# Nanobody design against a bacterial DUF4242 protein

The target is a bacterial DUF4242 domain-containing protein, and the sequence used here may represent just one domain of it. The binding site combines helical residues (D20, I21, T24, A25, G28, I29, R32, E35, K70 and N71) with loop residues (F10, D12 to P17, N19 and S72 to P74), listed here in the numbering of the sequence below.

Target sequence: MPRYLIERTFPDGLNLPMNDIGATALGGIIMRNAEKGVTWVQSFVSPDKSKSFCIYDSPSPEAIRSTAQKNSLPVDKITEVRVLDPYFYR

Starting nanobody (VHH, 118 residues): QVQLVESGGGLVQPGGSLRLSCVDSRSLSDSIMLNWYRQAPGKERELVAALFPDGDTNYADSVKGRFTISRDNAKNTVYLQMRDLKPEDTAVYYCNLFNMSSLRDGPWGQGTQVTVSS

Folding the sequences together gives this model.
């Protein structure tokens, strides 16, 4: 499965609560992603919370754009990437 | 200003029905997930129902088939229709708006008391 880096900008700042509300929202996102074979791997958020850098496994960048639109999430840029992990060199 | 006002709570007998309302002073956008939570004395707040922007719903197992969440955009109102009420449904019910496009928790209402007692 190809892997992608997705950059997103949140002008008002991302503030996903670490509680049942956040979990419900993420659950809905995960379910809608799965409809297109898109799997969330990990996300990184800038310190000012204005940007996120999300790693997804997906059959295509088009599937990522489609699920982002359905989830109401912004997409700035999608870049296909490969894993480079220090553990691989041990 | 954002202001959520809940109403429709009260005392009802087991098996009865109530419809809770939550009015937002602003227009509800297509990016808002709508939620009802409840908190009984001495217990943690729990999710009762969620309505996603695309119309998908999520209900607590204890209320499935008895409660229905809905929206009326013309009135900027979120509803919770409660049927076949049981004593264990007794709690303060809160509405909440969550912004999906920014993944931000939004405003909370003040709560409305629901008491189910014979």
């Amino acid at each position: 499965m190809p892997r992608y880096l997705i950059e997103r900008t949140f002008p008002d700042g991302l503030n996903l609560p670490m509680n049942d509300i956040g979990a419900t929202a993420l659950g809905g996102i995960i379910m809608r992603n799965a409809e297109k074979g898109v799997t969330w791997v990990q996300s990184f958020v800038s310190p000012d919370k204005s940007k996120s850098f999300c790693i997804y496994d997906s059959p295509s960048p088009e599937a990522i754009r489609s699920t982002a639109q359905k989830n109401s999430l912004p997409v700035d840029k999608i870049t296909e990437v490969r894993v480079l992990d220090p553990y691989f060199y041990r | 200003q954002v202001q959520l006002v809940e109403s429709g709570g009260g005392l009802v007998q087991p098996g009865g029905s109530l419809r809770l309302s939550c009015v937002d002073s602003r227009s509800l956008s297509d990016s808002i997930m709508l939620n009802w939570y409840r908190q009984a004395p001495g217990k943690e707040r729990e999710l009762v129902a969620a309505l996603f922007p695309d119309g998908d719903t999520n209900y607590a197992d204890s209320v499935k088939g008895r409660f229905t969440i809905s929206r009326d955009n013309a009135k900027n109102t979120v509803y919770l229709q409660m049927r076949d009420l049981k004593p264990e449904d007794t709690a303060v019910y809160y509405c909440n708006l969550f912004n999906m496009s920014s993944l931000r928790d939004g405003p909370w209402g003040q709560g409305t008391q629901v008491t189910v007692s014979s």

Both chains are numbered sequentially, without an antibody numbering scheme. All structures and binding effects described here are computational predictions, not measurements. Each candidate carries substitutions in the binder and is compared with the parent sequence, meaning the best design up to that point.

## CDR3 against the target's apolar residues

For the binder carrying F98R and L103V, both in CDR3, predicted association is strongly disfavored relative to the parent sequence. In the parent, binder F98 rests on target P17, I21 and A25. Binder L103 contacts target L14, L16 and L73 and forms a backbone hydrogen bond with L16. The candidate has no reliable pose. A charge among apolar residues and a shorter side chain at 103 could each be costly, but their effects cannot be separated.

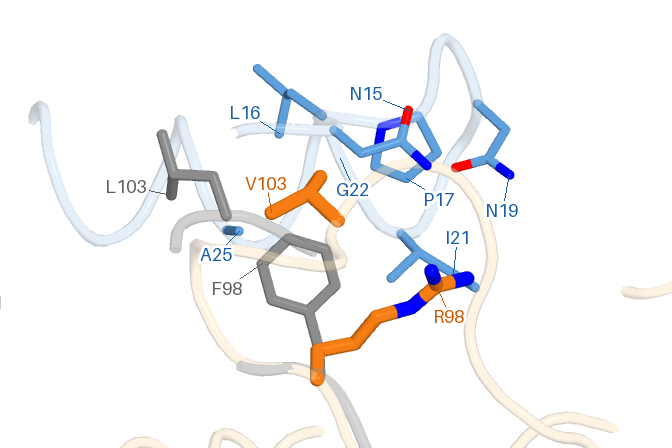
Binder F98R and L103V overlaid on the parent's pose near target L16, P17, I21 and A25, with old side chains gray, new ones orange and target residues blue. In every panel, a dashed line is a polar contact in that particular model; some don't hold up in repeat predictions, and the text doesn't count them.

With M100N in CDR3, the binder is predicted to underperform the parent sequence. Binder M100 lies against target I29, and the model cannot place the asparagine variant with confidence. In this background, the shorter, polar side chain may give up that contact without securing a replacement.

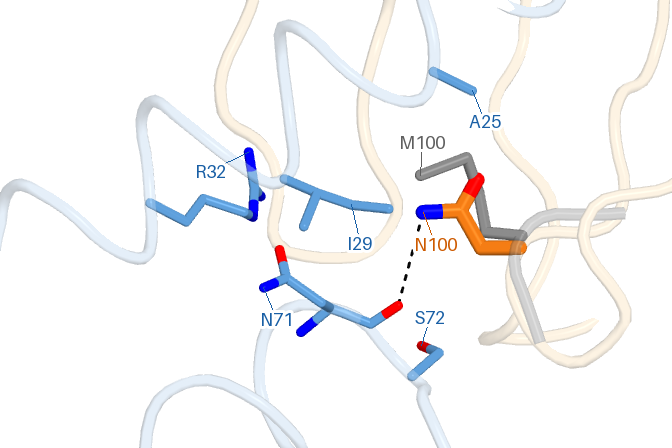
Binder M100N near target A25, I29 and N71.

## CDR2, target R32 and the neighboring surface

D56T in CDR2 and S102A in CDR3 together have a favorable predicted effect on binding. The salt bridge from binder D56 to target R32 becomes a hydrogen bond from threonine, while position 102 only grazes target F10 and G13 to N15 as either residue. Binder Y37 gains contact with target D20, binder F98 gains target L16, and binder L103 trades packing on target L14 and L16 for F10. Since binder D54 already pairs with target R32, a second acid may be unnecessary, although neither substitution is isolated. Both are carried forward.

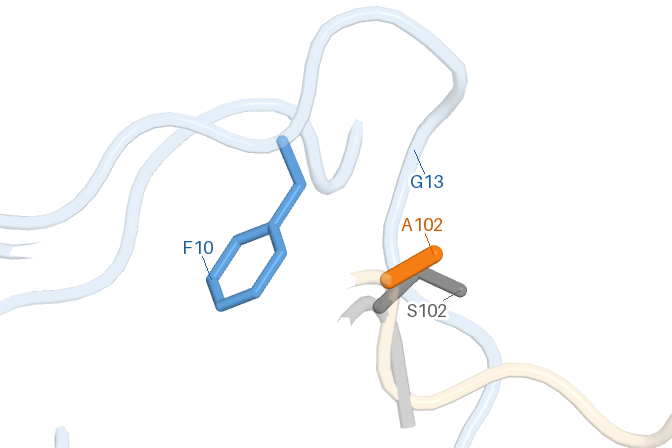
Binder S102A beside target F10 and G13.

For the candidate combining N35S in CDR1, D54K in CDR2 and F98H in CDR3, modelled association is far less favorable than for the parent sequence. No dependable pose emerges. Binder N35 has no consistent target contact to lose. D54K, however, puts a positive charge where an acid pairs with target R32, and F98H puts a more polar ring against target L16, P17, I21 and A25. Either is a plausible cause.

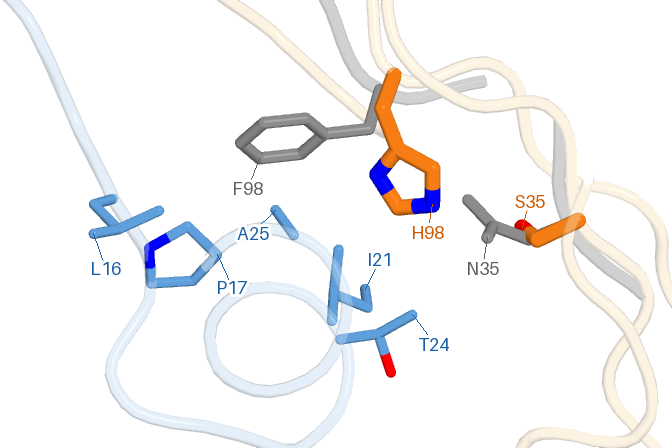
Binder F98H and N35S overlaid on the parent's pose near target L16, P17, I21, T24 and A25.

## The surface around target I21

With N96H at the base of CDR3, the binder is predicted to outperform the parent sequence. Asparagine hardly reaches target I21, whereas histidine packs against it. The larger, flat ring probably covers this apolar side chain better. The gain comes even though binder Y37 loses its contact with target D20 and its hydrogen bond to the I21 backbone, and binder F98 loses target P17. H96 joins the parent sequence.

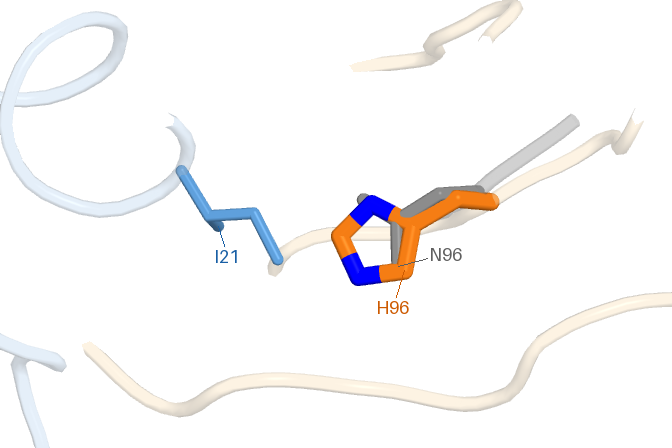
Binder N96H next to target I21.

The computed effect of H96N with F98L is unfavorable for binding. The restored asparagine does contact target I21 here, and leucine at 98 keeps target I21 and A25 while exchanging L16 for P17. Elsewhere, binder N58 gains target T24, and binder L103 gains packing and a backbone hydrogen bond with target L16. Losses include the salt bridge from binder R45 to target D20, and packing of binder M33 on target T24 and binder D54 on target R32. Two smaller side chains may fill the space less well, though undoing N96H could account for the result alone.

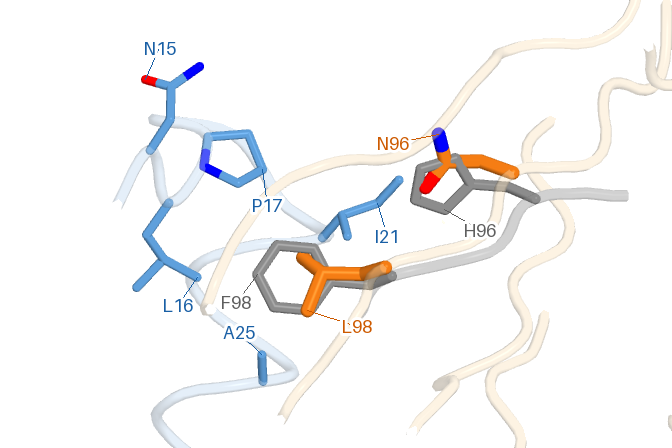
Binder F98L and H96N near target L16, P17, I21 and A25.

## CDR1 and the apolar contacts of CDR3

For the binder carrying S31R in CDR1, predicted association is weaker than for the parent sequence. Serine only brushes target S72, and arginine extends far enough to pack against it. The added contact does not explain the decline.

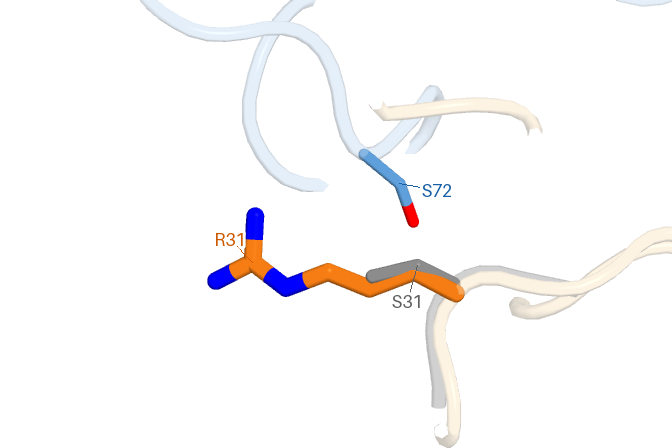
Binder S31R beside target S72.

With D30S in CDR1 and L103Y in CDR3, the binder falls far short of the parent sequence in the prediction, and its placement is uncertain. Binder D30 makes only marginal contact with target S72. Binder L103, by contrast, sits among target F10, L14 and L73 in the parent, its backbone hydrogen-bonded to target N15. Tyrosine may be too bulky or polar for this spot. Together with the L103V candidate, this suggests a close fit for leucine, but both tests include a second substitution.

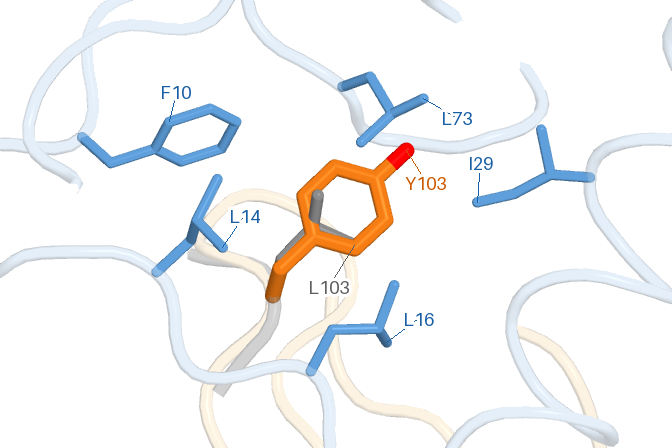
Binder L103Y overlaid on the parent's pose among target F10, L14, L16, I29 and L73.

H96K and F98I together are predicted to be strongly unfavorable for binding. The parent's two rings cover target I21, with binder F98 also reaching target L16 and A25, while the candidate yields no trustworthy pose. A charged lysine and a beta-branched isoleucine are probably poor replacements for flat side chains on this apolar surface.

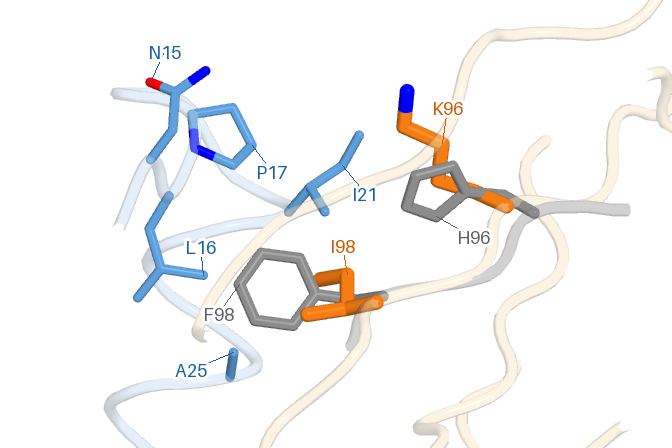
Binder F98I and H96K near target L16, P17, I21 and A25.

## The helix face and the flanking loops

For the binder carrying F52L in CDR2 with S101N and R104K in CDR3, computed association is heavily disfavored relative to the parent sequence. The model finds no convincing pose. In the parent, binder F52 lies across target T24, G28 and R32, and binder S101 only skims target F10, S72 and P74. Binder R104 hydrogen-bonds to the backbone of target D12 and G13 and rests on L14 and N15. Lysine keeps the charge but lacks the guanidinium group that can bridge several carbonyls, which is one possible cost among the three changes.

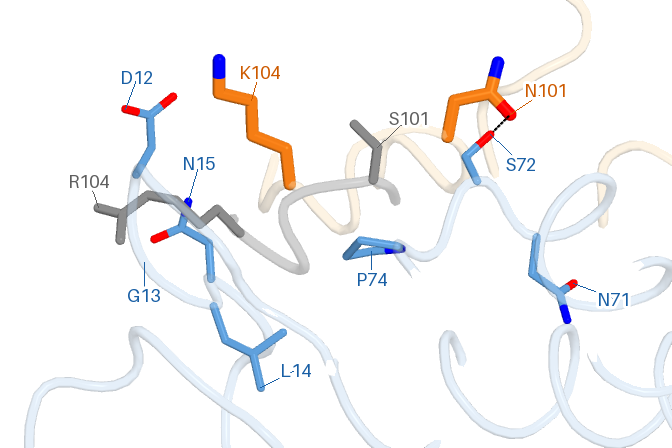
Binder R104K and S101N near target D12 to N15, S72 and P74.

With D30A in CDR1 and P53K in CDR2, the binder is expected to perform far worse than the parent sequence, and it cannot be placed reliably. Both original residues make only glancing contact with target S72, so lost contacts explain little. Removing the proline may loosen CDR2, or the lysine may sit unfavorably near target K70.

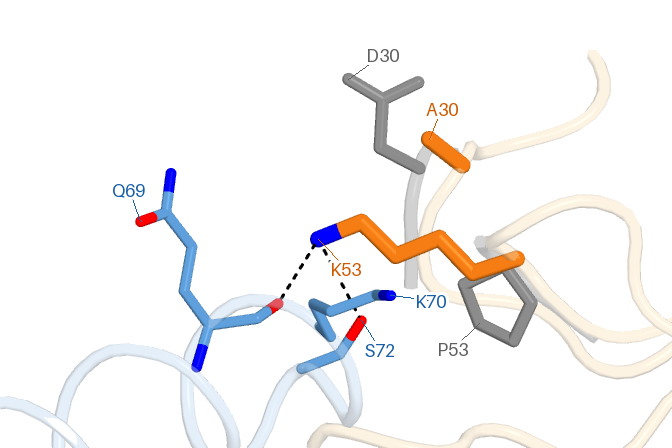
Binder P53K and D30A near target Q69, K70 and S72.

F52L on its own has a strongly unfavorable predicted effect, with no well-defined pose. Target G28 has no side chain, leaving a flat stretch of helix between T24 and R32 that the ring of binder F52 can cover. Leucine presumably matches that shape poorly. This substitution could be enough to explain the earlier triple candidate, so that result says little about S101N or R104K.

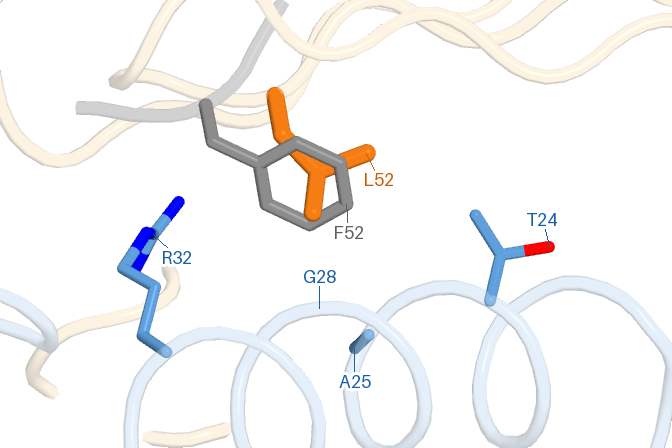
Binder F52L against target T24, A25, G28 and R32.

For the binder carrying S31Q in CDR1, predicted association is much less favorable than for the parent sequence. Glutamine packs on target S72, which serine scarcely touches, and binder D105 gains a backbone hydrogen bond with target N15. These contacts do not account for the drop. Both longer residues tried at position 31 fare worse, suggesting a preference for a small side chain.

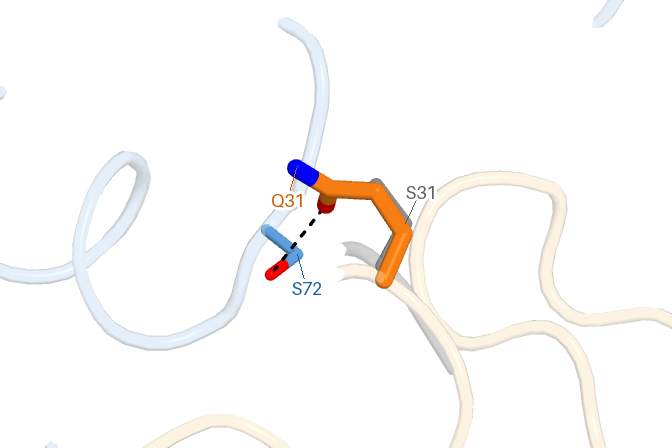
Binder S31Q beside target S72.

## CDR3 between target I21 and S72

With L34A in CDR1 plus M100N and D105E in CDR3, the binder is predicted to outperform the parent sequence. Position 34 has no stable target contact before or after. Position 100 exchanges packing on target A25 and I29 for a hydrogen bond to the backbone of target N71, and neighboring binder S101 gains a backbone hydrogen bond with target S72. The longer glutamate at 105 packs on target I21, which aspartate only grazes. Packing is lost from binder F52 to target T24, binder D54 to target R32 and binder F98 to target I21.

The new hydrogen bonds may fasten CDR3 along the target backbone. Because M100N alone is unfavorable in the starting design, any benefit from it appears to depend on the surrounding sequence. All three substitutions are carried forward.

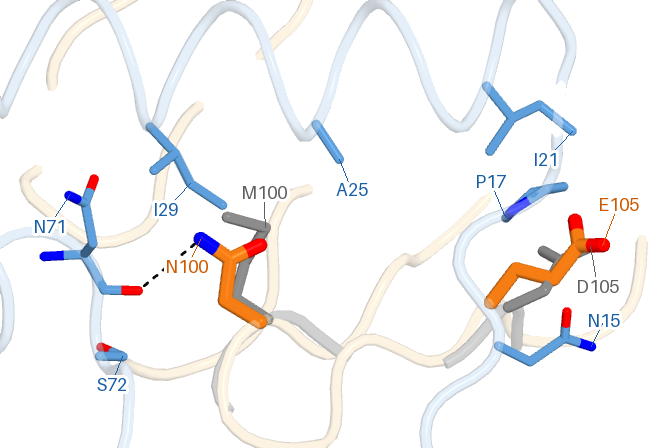
Binder M100N and D105E near target I21, I29, N71 and S72.

Reverting two of them, through N100M and E105D, is unfavorable for predicted binding. Methionine returns to target I29, giving up the hydrogen bond to target N71. Aspartate contacts target P17 and I21 and makes a backbone hydrogen bond with target N15, while binder F98 regains target I21. Since binder A34 stays in place, the comparison supports N100 and E105 as a pair without showing which matters more.

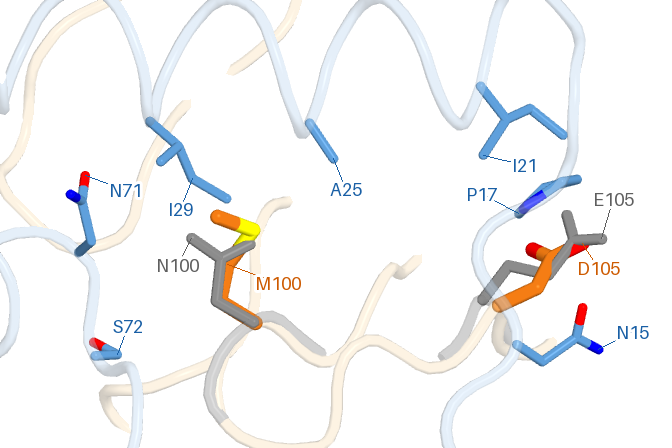
Binder N100M and E105D near target N15, P17, I21, I29 and N71.

For the binder carrying P53L in CDR2 with N100L and S101R in CDR3, modelled association is strongly disfavored relative to the parent sequence, and the pose is unresolved. Leucine at 100 has no side-chain donor for the backbone of target N71. Arginine at 101 could crowd the backbone pairing with target S72. Binder P53 lies only loosely against target K70 to S72 but may help shape CDR2. Any of the three could contribute.

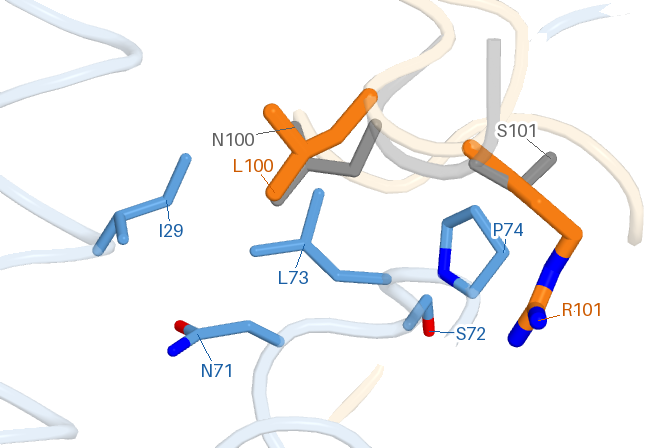
Binder N100L and S101R overlaid on the parent's pose near target I29 and N71 to P74.

## The whole interface

The best design carries L34A, D56T, N96H, M100N, S102A and D105E. It is predicted to bind far better than the starting nanobody, and its interface is modelled with confidence.

Final sequence: QVQLVESGGGLVQPGGSLRLSCVDSRSLSDSIMANWYRQAPGKERELVAALFPDGTTNYADSVKGRFTISRDNAKNTVYLQMRDLKPEDTAVYYCHLFNNSALREGPWGQGTQVTVSS

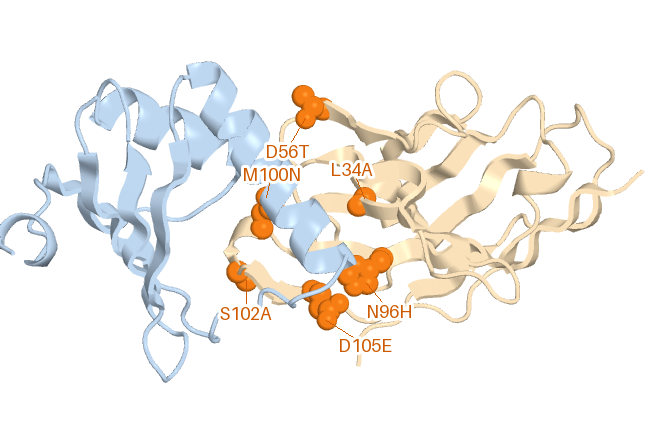
The final complex, with the target pale blue, the binder pale orange and side chains that differ from the start shown as orange spheres.

## What this target wants from a binder

The predictions favor flat rings on the target's helix and adjacent apolar surface: binder F52 over target G28, H96 on target I21 and F98 on target L16 and A25. Single substitutions support the first two, while the case for F98 rests on combined changes. Binder E105 and W108 add coverage of target I21, binder M33 and L47 cover target T24, and binder L103 fits among target F10, L14 and L73.

Around that packing, the models favor polar groups with specific partners. Binder R104 engages the backbone of target D12 and G13. Binder N100, favored in the company of E105, bonds to the backbone of target N71, and binder S101 pairs with that of S72. Target R32 takes an acid at binder 54, despite nearby target E35, and a neutral threonine at 56. Binder R45 supplies a salt bridge to target D20.

The predictions argue most directly against leucine at binder 52 and long side chains at 31. More tentatively, they disfavor positive charges at 54, 96, 98 and 101, replacing P53, and resizing L103. An extra contact is not sufficient reason to keep a substitution, since several candidates gain contacts while losing predicted affinity.